Mutations in a minibinder against an archaeal HicB-like antitoxin

The starting design is a 94-residue minibinder that rests its second helix and fifth strand against an archaeal protein containing a HicB-like antitoxin domain. All structures and binding changes here are computational predictions, not experimental observations.

Target: MRLYAILWKEGNLFFIKEFFTGLTTQGKTMDKAVENMREAVRMYLERMPEVLEEIEEKDVVGVVNIEIDALFDEDPLESTDSP

Starting binder: DNKYDYTVDAVLADGVLVVEQGGERREFPVSSSDELVAHLKEVLAELGIEMPEAPANFIKREYRFLGPGYELVNLFSYSKKDDEFVIVSYFRPQ

Folding the sequences together gives this model.
Amino acid sequence: MRLYAILWKEGNLFFIKEFFTGLTTQGKTMDKAVENMREAVRMYLERMPEVLEEIEEKDVVGVVNIEIDALFDEDPLESTDSP
Amino acid sequence: DNKYDYTVDAVLADGVLVVEQGGERREFPVSSSDELVAHLKEVLAELGIEMPEAPANFIKREYRFLGPGYELVNLFSYSKKDDEFVIVSYFRPQ
């Protein structure tokens, strides 16, 4: 089974959030955060085994970066930029 | 199996925090993110555990996303051997 997660740093800790379950945990290093997530998901699926079937039914096709233009200009959508 | 010396299960719903630790169940009223974290820090301090600042701030932010009909679940684990404090956090329907 393959899972997908987003890592971010906050203070001295690496936080990790798993895409399917929404579980969040953390570790002192990126590797520790991933290991703690692996353990968290194992415990979660033991408590809620029906979630495993839901995860396995999803067909993940990609991950994209989404960039949003400046949101604090007076009218950011009025820009007449062109490709 | 039990690499953690202490675990605390904390579930917030409808302004009531239910904490289970060592077979004991306690309830705390919560009307703000500061109250939520204060109660959690007190429970952890009874076990000799100091909650780190980043997890505390994370829980405060998750409180703001809690809506009607949902529970905010925070599961705390502490390992003396590894000196490791771990939180697992998620929302679930009541």

The binder strand pairs with a target strand, with backbone hydrogen bonds running from Asp83, Phe85, Ile87 and Ser89 to the target's Thr24 to Lys28 stretch. Binder Val86, Val88 and Tyr90 lean on a target helix at Asn36, Ala40 and Tyr44. The binder helix lays Ala54, Pro55 and Phe58 around target Phe15, with Arg61 reaching target Glu10. This design is our first lead.

1. Asp83Pro + Ile87Trp changes two strand residues whose backbones bond to the target, the first to Lys28 and the second to Thr25 and Gln26. Predicted affinity decreases sharply, and the binder has no reliable placement. Proline may disrupt strand pairing, or tryptophan may crowd the interface.

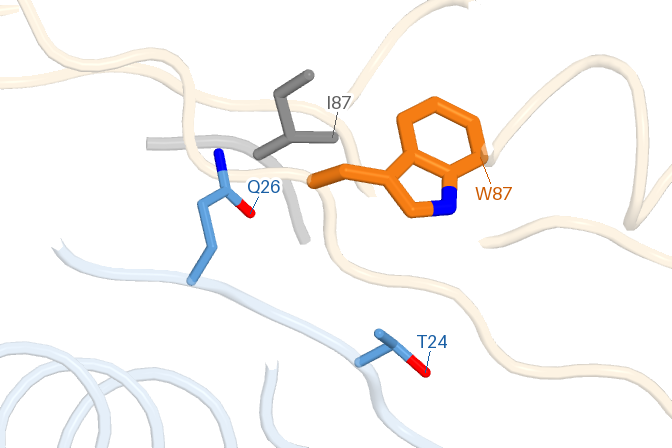
Ile87Trp near target Thr24 and Gln26, with the old side chain gray, the new one orange and target residues blue. In every panel, a dashed line is a polar contact in that particular model; some don't hold up in repeat predictions, and the text doesn't count them.

2. Glu84Arg + Ile87Gly reverses a charge paired with target Lys32 and removes the side chain beside target Gln26. The result is a large decrease in predicted affinity, with no convincing docking. Charge repulsion and a floppier strand are both plausible causes.

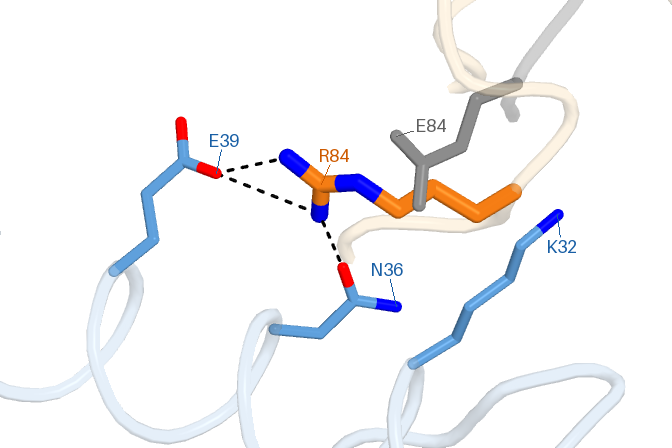
Glu84Arg with target Lys32, Asn36 and Glu39.

3. Arg92Gln neutralizes a positive charge lying close to target Arg47. Predicted affinity increases, and this variant becomes the current lead. The glutamine only grazes target Met48, so the gain probably comes from relieving repulsion.

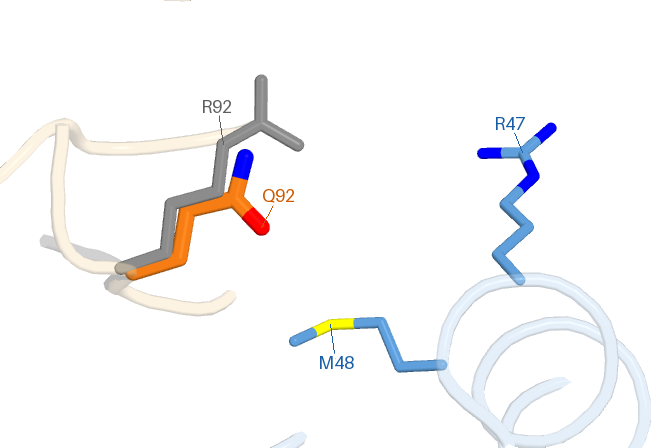
Arg92Gln with target Arg47 and Met48.

4. Ala54Tyr + Glu84Lys enlarges a residue nestled against target Glu10 and Phe15, and flips a charge that now only brushes target Lys32 and Asn36. Predicted affinity falls steeply, and the binding mode becomes uncertain. The ring may not fit, and the lysine may repel target Lys32.

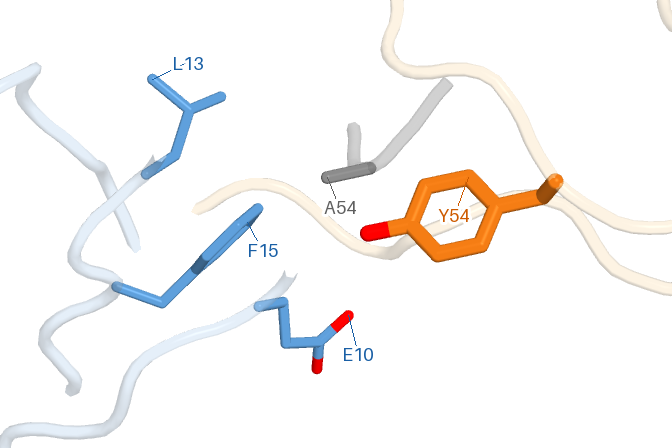
Ala54Tyr, overlaid on the earlier design's pose, with target Glu10, Leu13 and Phe15.

5. Arg61Asn replaces the helix residue that forms a salt bridge with target Glu10. This single mutation greatly decreases predicted affinity. The short, neutral asparagine holds no lasting target contact, suggesting that the bridge is an important anchor.

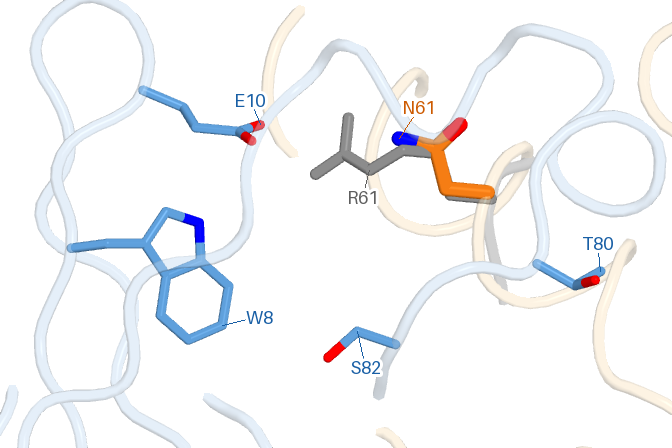
Arg61Asn with target Trp8, Glu10, Thr80 and Ser82.

6. Ala54Met lengthens the side chain facing target Glu10 and Phe15. Predicted affinity decreases. Methionine touches the same two residues and gains no new partner, so the space probably suits something small.

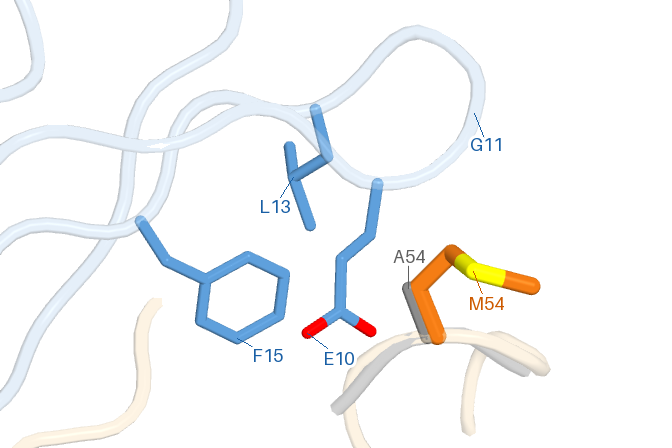
Ala54Met with target Glu10, Gly11, Leu13 and Phe15.

7. Phe65Met + Val88Met alters a helix residue with no persistent target contact and a strand residue resting on target Ala40. The pair decreases predicted affinity, even though Met88 keeps that contact and also reaches target Leu23. Losing valine's strand preference could be the cost, as could losing Phe65's support within the binder.

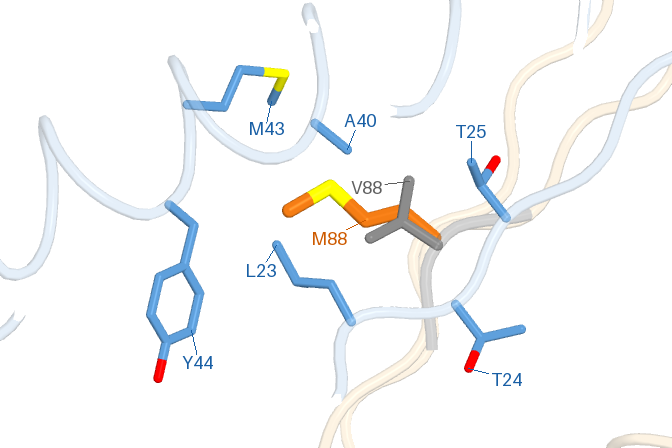
Val88Met amid target residues including Leu23, Ala40, Met43 and Tyr44.

8. Tyr4Thr + Ala54Val + Ile87Thr changes a loop residue skimming target Asn36 and Glu39, the alanine against target Phe15, and the strand residue bonded to target Thr25 and Gln26. Predicted affinity decreases heavily, and no dependable complex emerges. Valine is bulkier than alanine and less suited to a helix, but its effect is not isolated.

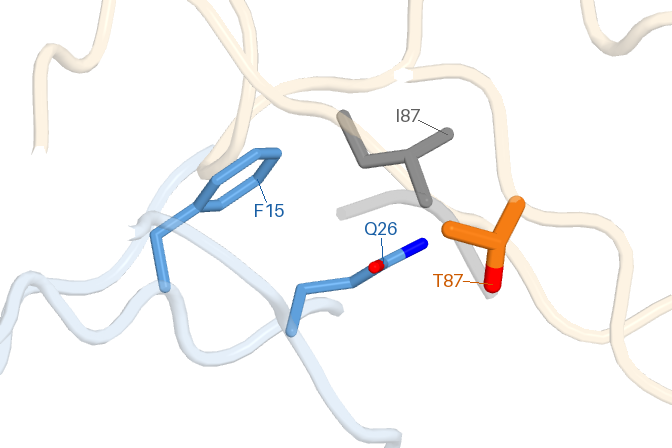
Ile87Thr, overlaid on the earlier design's pose, with target Phe15 and Gln26.

9. Pro55Ile + Ile87Leu replaces the proline lying on target Leu13 and Phe15 and reshapes the residue paired with target Thr25 and Gln26. Predicted affinity increases, and both mutations join the current lead. Ile55 keeps the old contacts and adds target Gln26, while Leu87 preserves the backbone bonds. Fuller packing at 55 is a reasonable explanation, though either mutation could contribute.

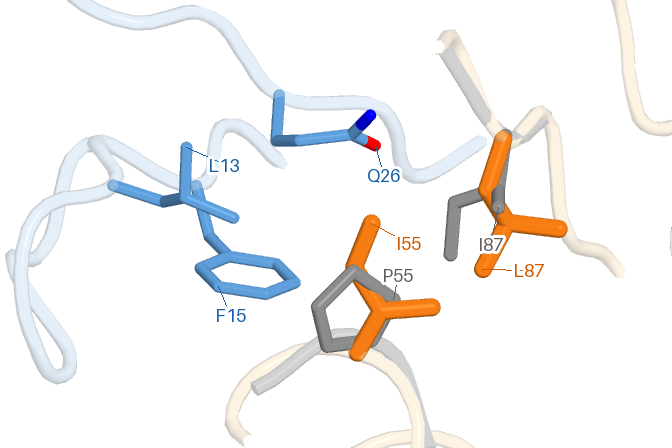
Pro55Ile + Ile87Leu with target Leu13, Phe15 and Gln26.

10. Arg61Tyr puts an aromatic ring in place of the charge paired with target Glu10. Predicted affinity goes down. Tyrosine finds no stable target partner, so bulk apparently cannot substitute for the salt bridge.

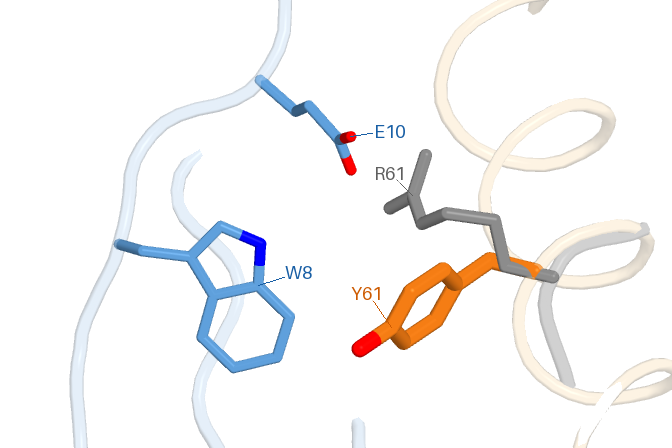
Arg61Tyr with target Trp8 and Glu10.

11. Pro52Ile + Glu84Trp + Leu87Asn changes a loop proline lightly touching target Leu13, the glutamate bridging to target Lys32, and the leucine bonded to target Thr25 and Gln26. A large decrease in predicted affinity follows, leaving the binder's position unresolved. The lost charge and asparagine's weak strand preference are possible causes that we cannot separate from the loop change.

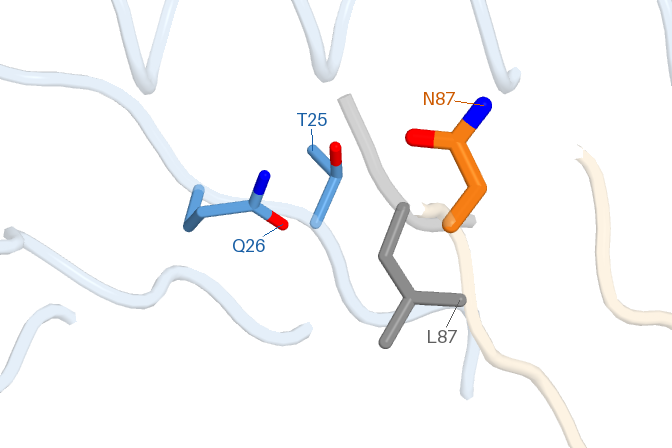
Leu87Asn, overlaid on the earlier design's pose, with target Thr25 and Gln26.

12. Val73Arg + Leu87Phe mutates a fourth-strand valine with no regular target contact and the leucine paired with target Thr25 and Gln26. Here predicted affinity decreases. Arg73 sits near target Arg47, probably recreating the kind of repulsion removed in variant 3. Phe87 also loses the backbone bond to target Gln26, so both may matter.

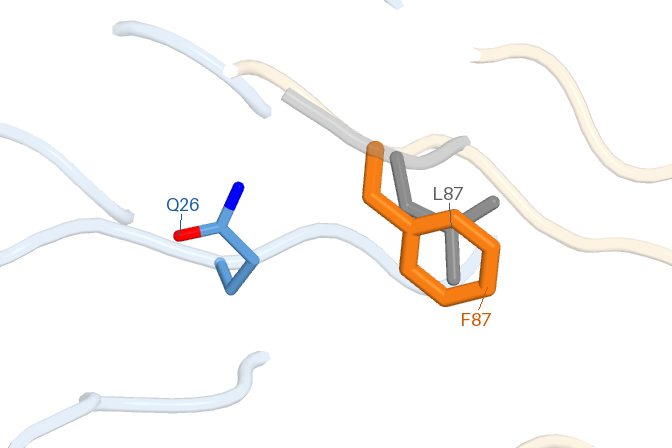
Leu87Phe beside target Gln26.

13. Phe58Leu + Leu87Tyr trims the ring contacting target Trp8, Phe15 and Thr24, and adds one at the position bonded to target Thr25 and Gln26. Predicted affinity drops. Leu58 retains only target Phe15, whereas Tyr87 keeps its backbone bonds. Elsewhere, binder Leu75 meets target Met43, and binder Lys3 approaches the like-charged target Lys32. Lost aromatic packing is a likely cause, though not an isolated one.

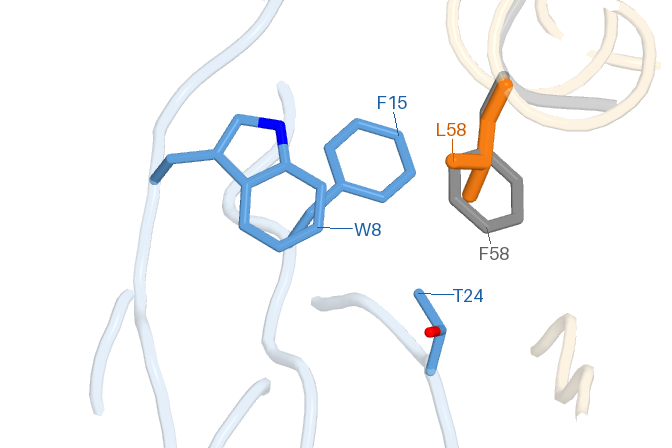
Phe58Leu with target Trp8, Phe15 and Thr24.

14. Leu87Thr puts a small polar residue at the position paired with target Thr25 and Gln26. Predicted affinity is essentially unchanged, and the current lead stays. Thr87 hydrogen-bonds to both residues, perhaps offsetting the loss of binder Phe85's backbone bond to target Gln26. This tolerance suggests that threonine alone does not explain variant 8, although the background differs.

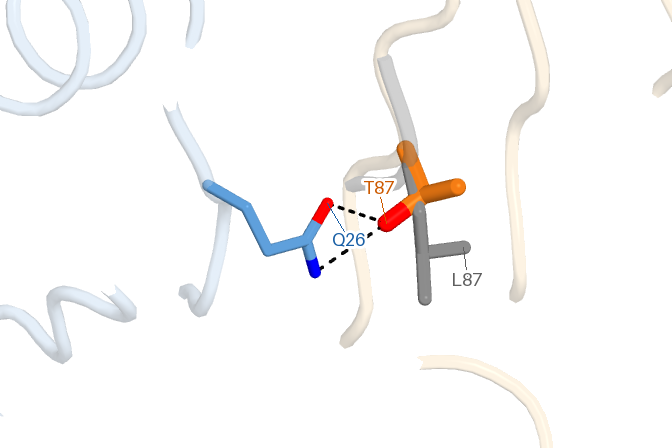
Leu87Thr beside target Gln26.

15. Gly67Arg + Asp82Glu + Phe85Leu changes two loop residues without sustained target contacts and a strand residue whose backbone bonds to target Gln26. Together they increase predicted affinity, and all three enter the current lead. Glu82 gains a backbone bond to target Lys28, Leu85 keeps the bond to Gln26, and Arg67 remains unengaged. Binder Glu84 loses its bridge to target Lys32, and Leu87 its bond to target Gln26. The new backbone bond may help, but these mixed changes do not clearly explain the gain.

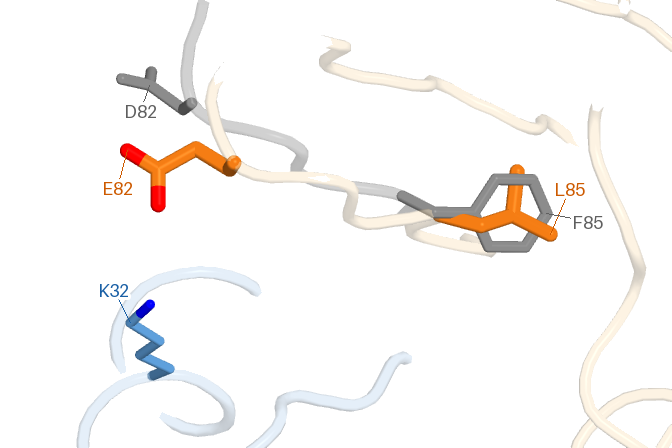
Phe85Leu + Asp82Glu with target Lys32.

16. Arg64Lys exchanges positive side chains at a helix position with no consistent target contact. Predicted affinity holds level, so the current lead keeps arginine. Lysine likewise finds no partner, which probably explains the indifference, even though binder Leu87 regains its backbone bond to target Gln26.

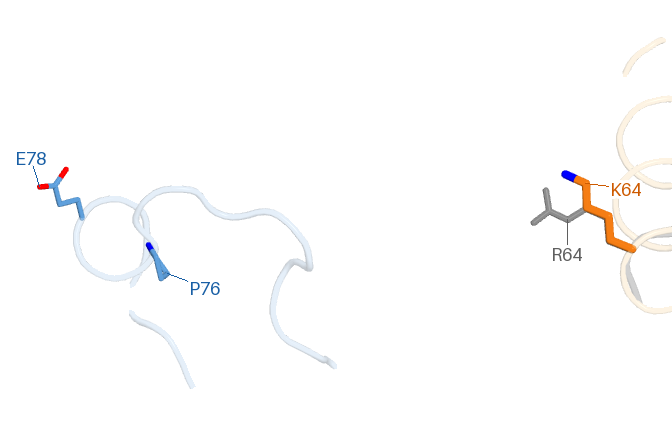
Arg64Lys with target Pro76 and Glu78.

17. Glu84Asp + Leu87Thr shortens the acid now resting against target Lys28 and replaces the leucine bonded to target Thr25. There is no appreciable change in predicted affinity, and neither mutation is kept. Asp84 still touches target Lys28, Thr87 adds a backbone bond to target Gln26, and binder Val86 contacts target Asn36. Preserving charge and strand pairing seems sufficient here.

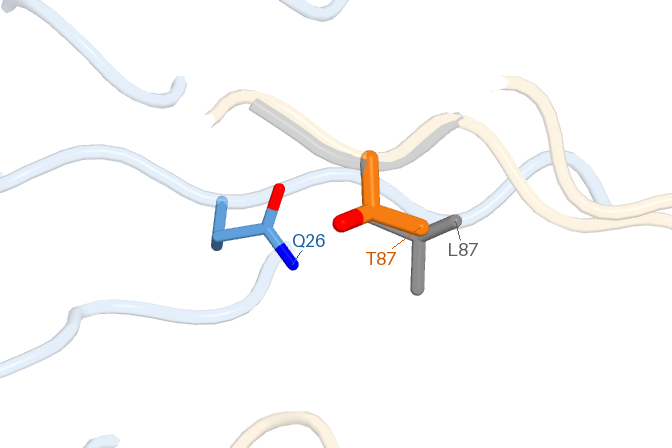
Leu87Thr next to target Gln26.

The best design overall is variant 15, carrying Pro55Ile + Gly67Arg + Asp82Glu + Phe85Leu + Ile87Leu + Arg92Gln. Its predicted affinity is far higher than the starting design's, and its interface is modelled with confidence.

Final binder: DNKYDYTVDAVLADGVLVVEQGGERREFPVSSSDELVAHLKEVLAELGIEMPEAIANFIKREYRFLRPGYELVNLFSYSKKEDELVLVSYFQPQ

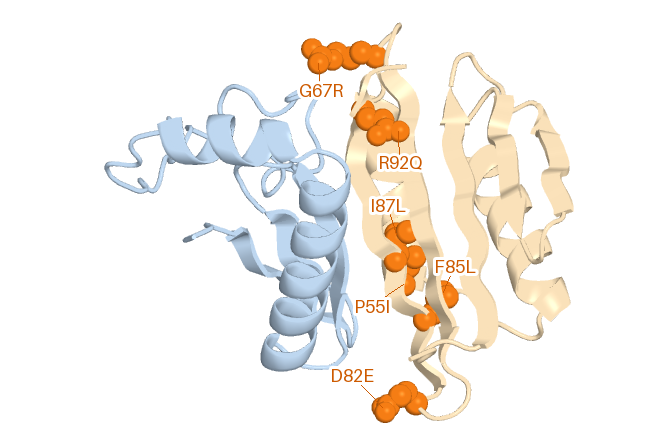
The final complex, with the target pale blue, the binder pale orange and side chains that differ from the start as orange spheres.

For this target, the predictions favor a binder strand paired along target Thr24 to Lys28, through backbone bonds from binder positions 82, 85, 87 and 89. Leucine and threonine serve about equally at 87, while aromatics, glycine and asparagine appear there only in losing combinations. Binder Val88 and Tyr90 cover target Ala40, Leu23 and Tyr44, and Tyr90 also hydrogen-bonds to target Arg47. An acid is the safest choice at binder position 84, although its salt bridge appears dispensable.

On the binder helix, the predictions favor a small alanine at 54 and, most clearly, an arginine at 61 to pair with target Glu10. Isoleucine at 55 and phenylalanine at 58 suit the hydrophobic patch formed by target Trp8, Leu13 and Phe15, though that evidence comes from paired mutations. The models argue against adding bulk at 54, losing the charge at 61, putting proline or glycine in the pairing strand, and placing positive charge near target Arg47 or, less certainly, target Lys32.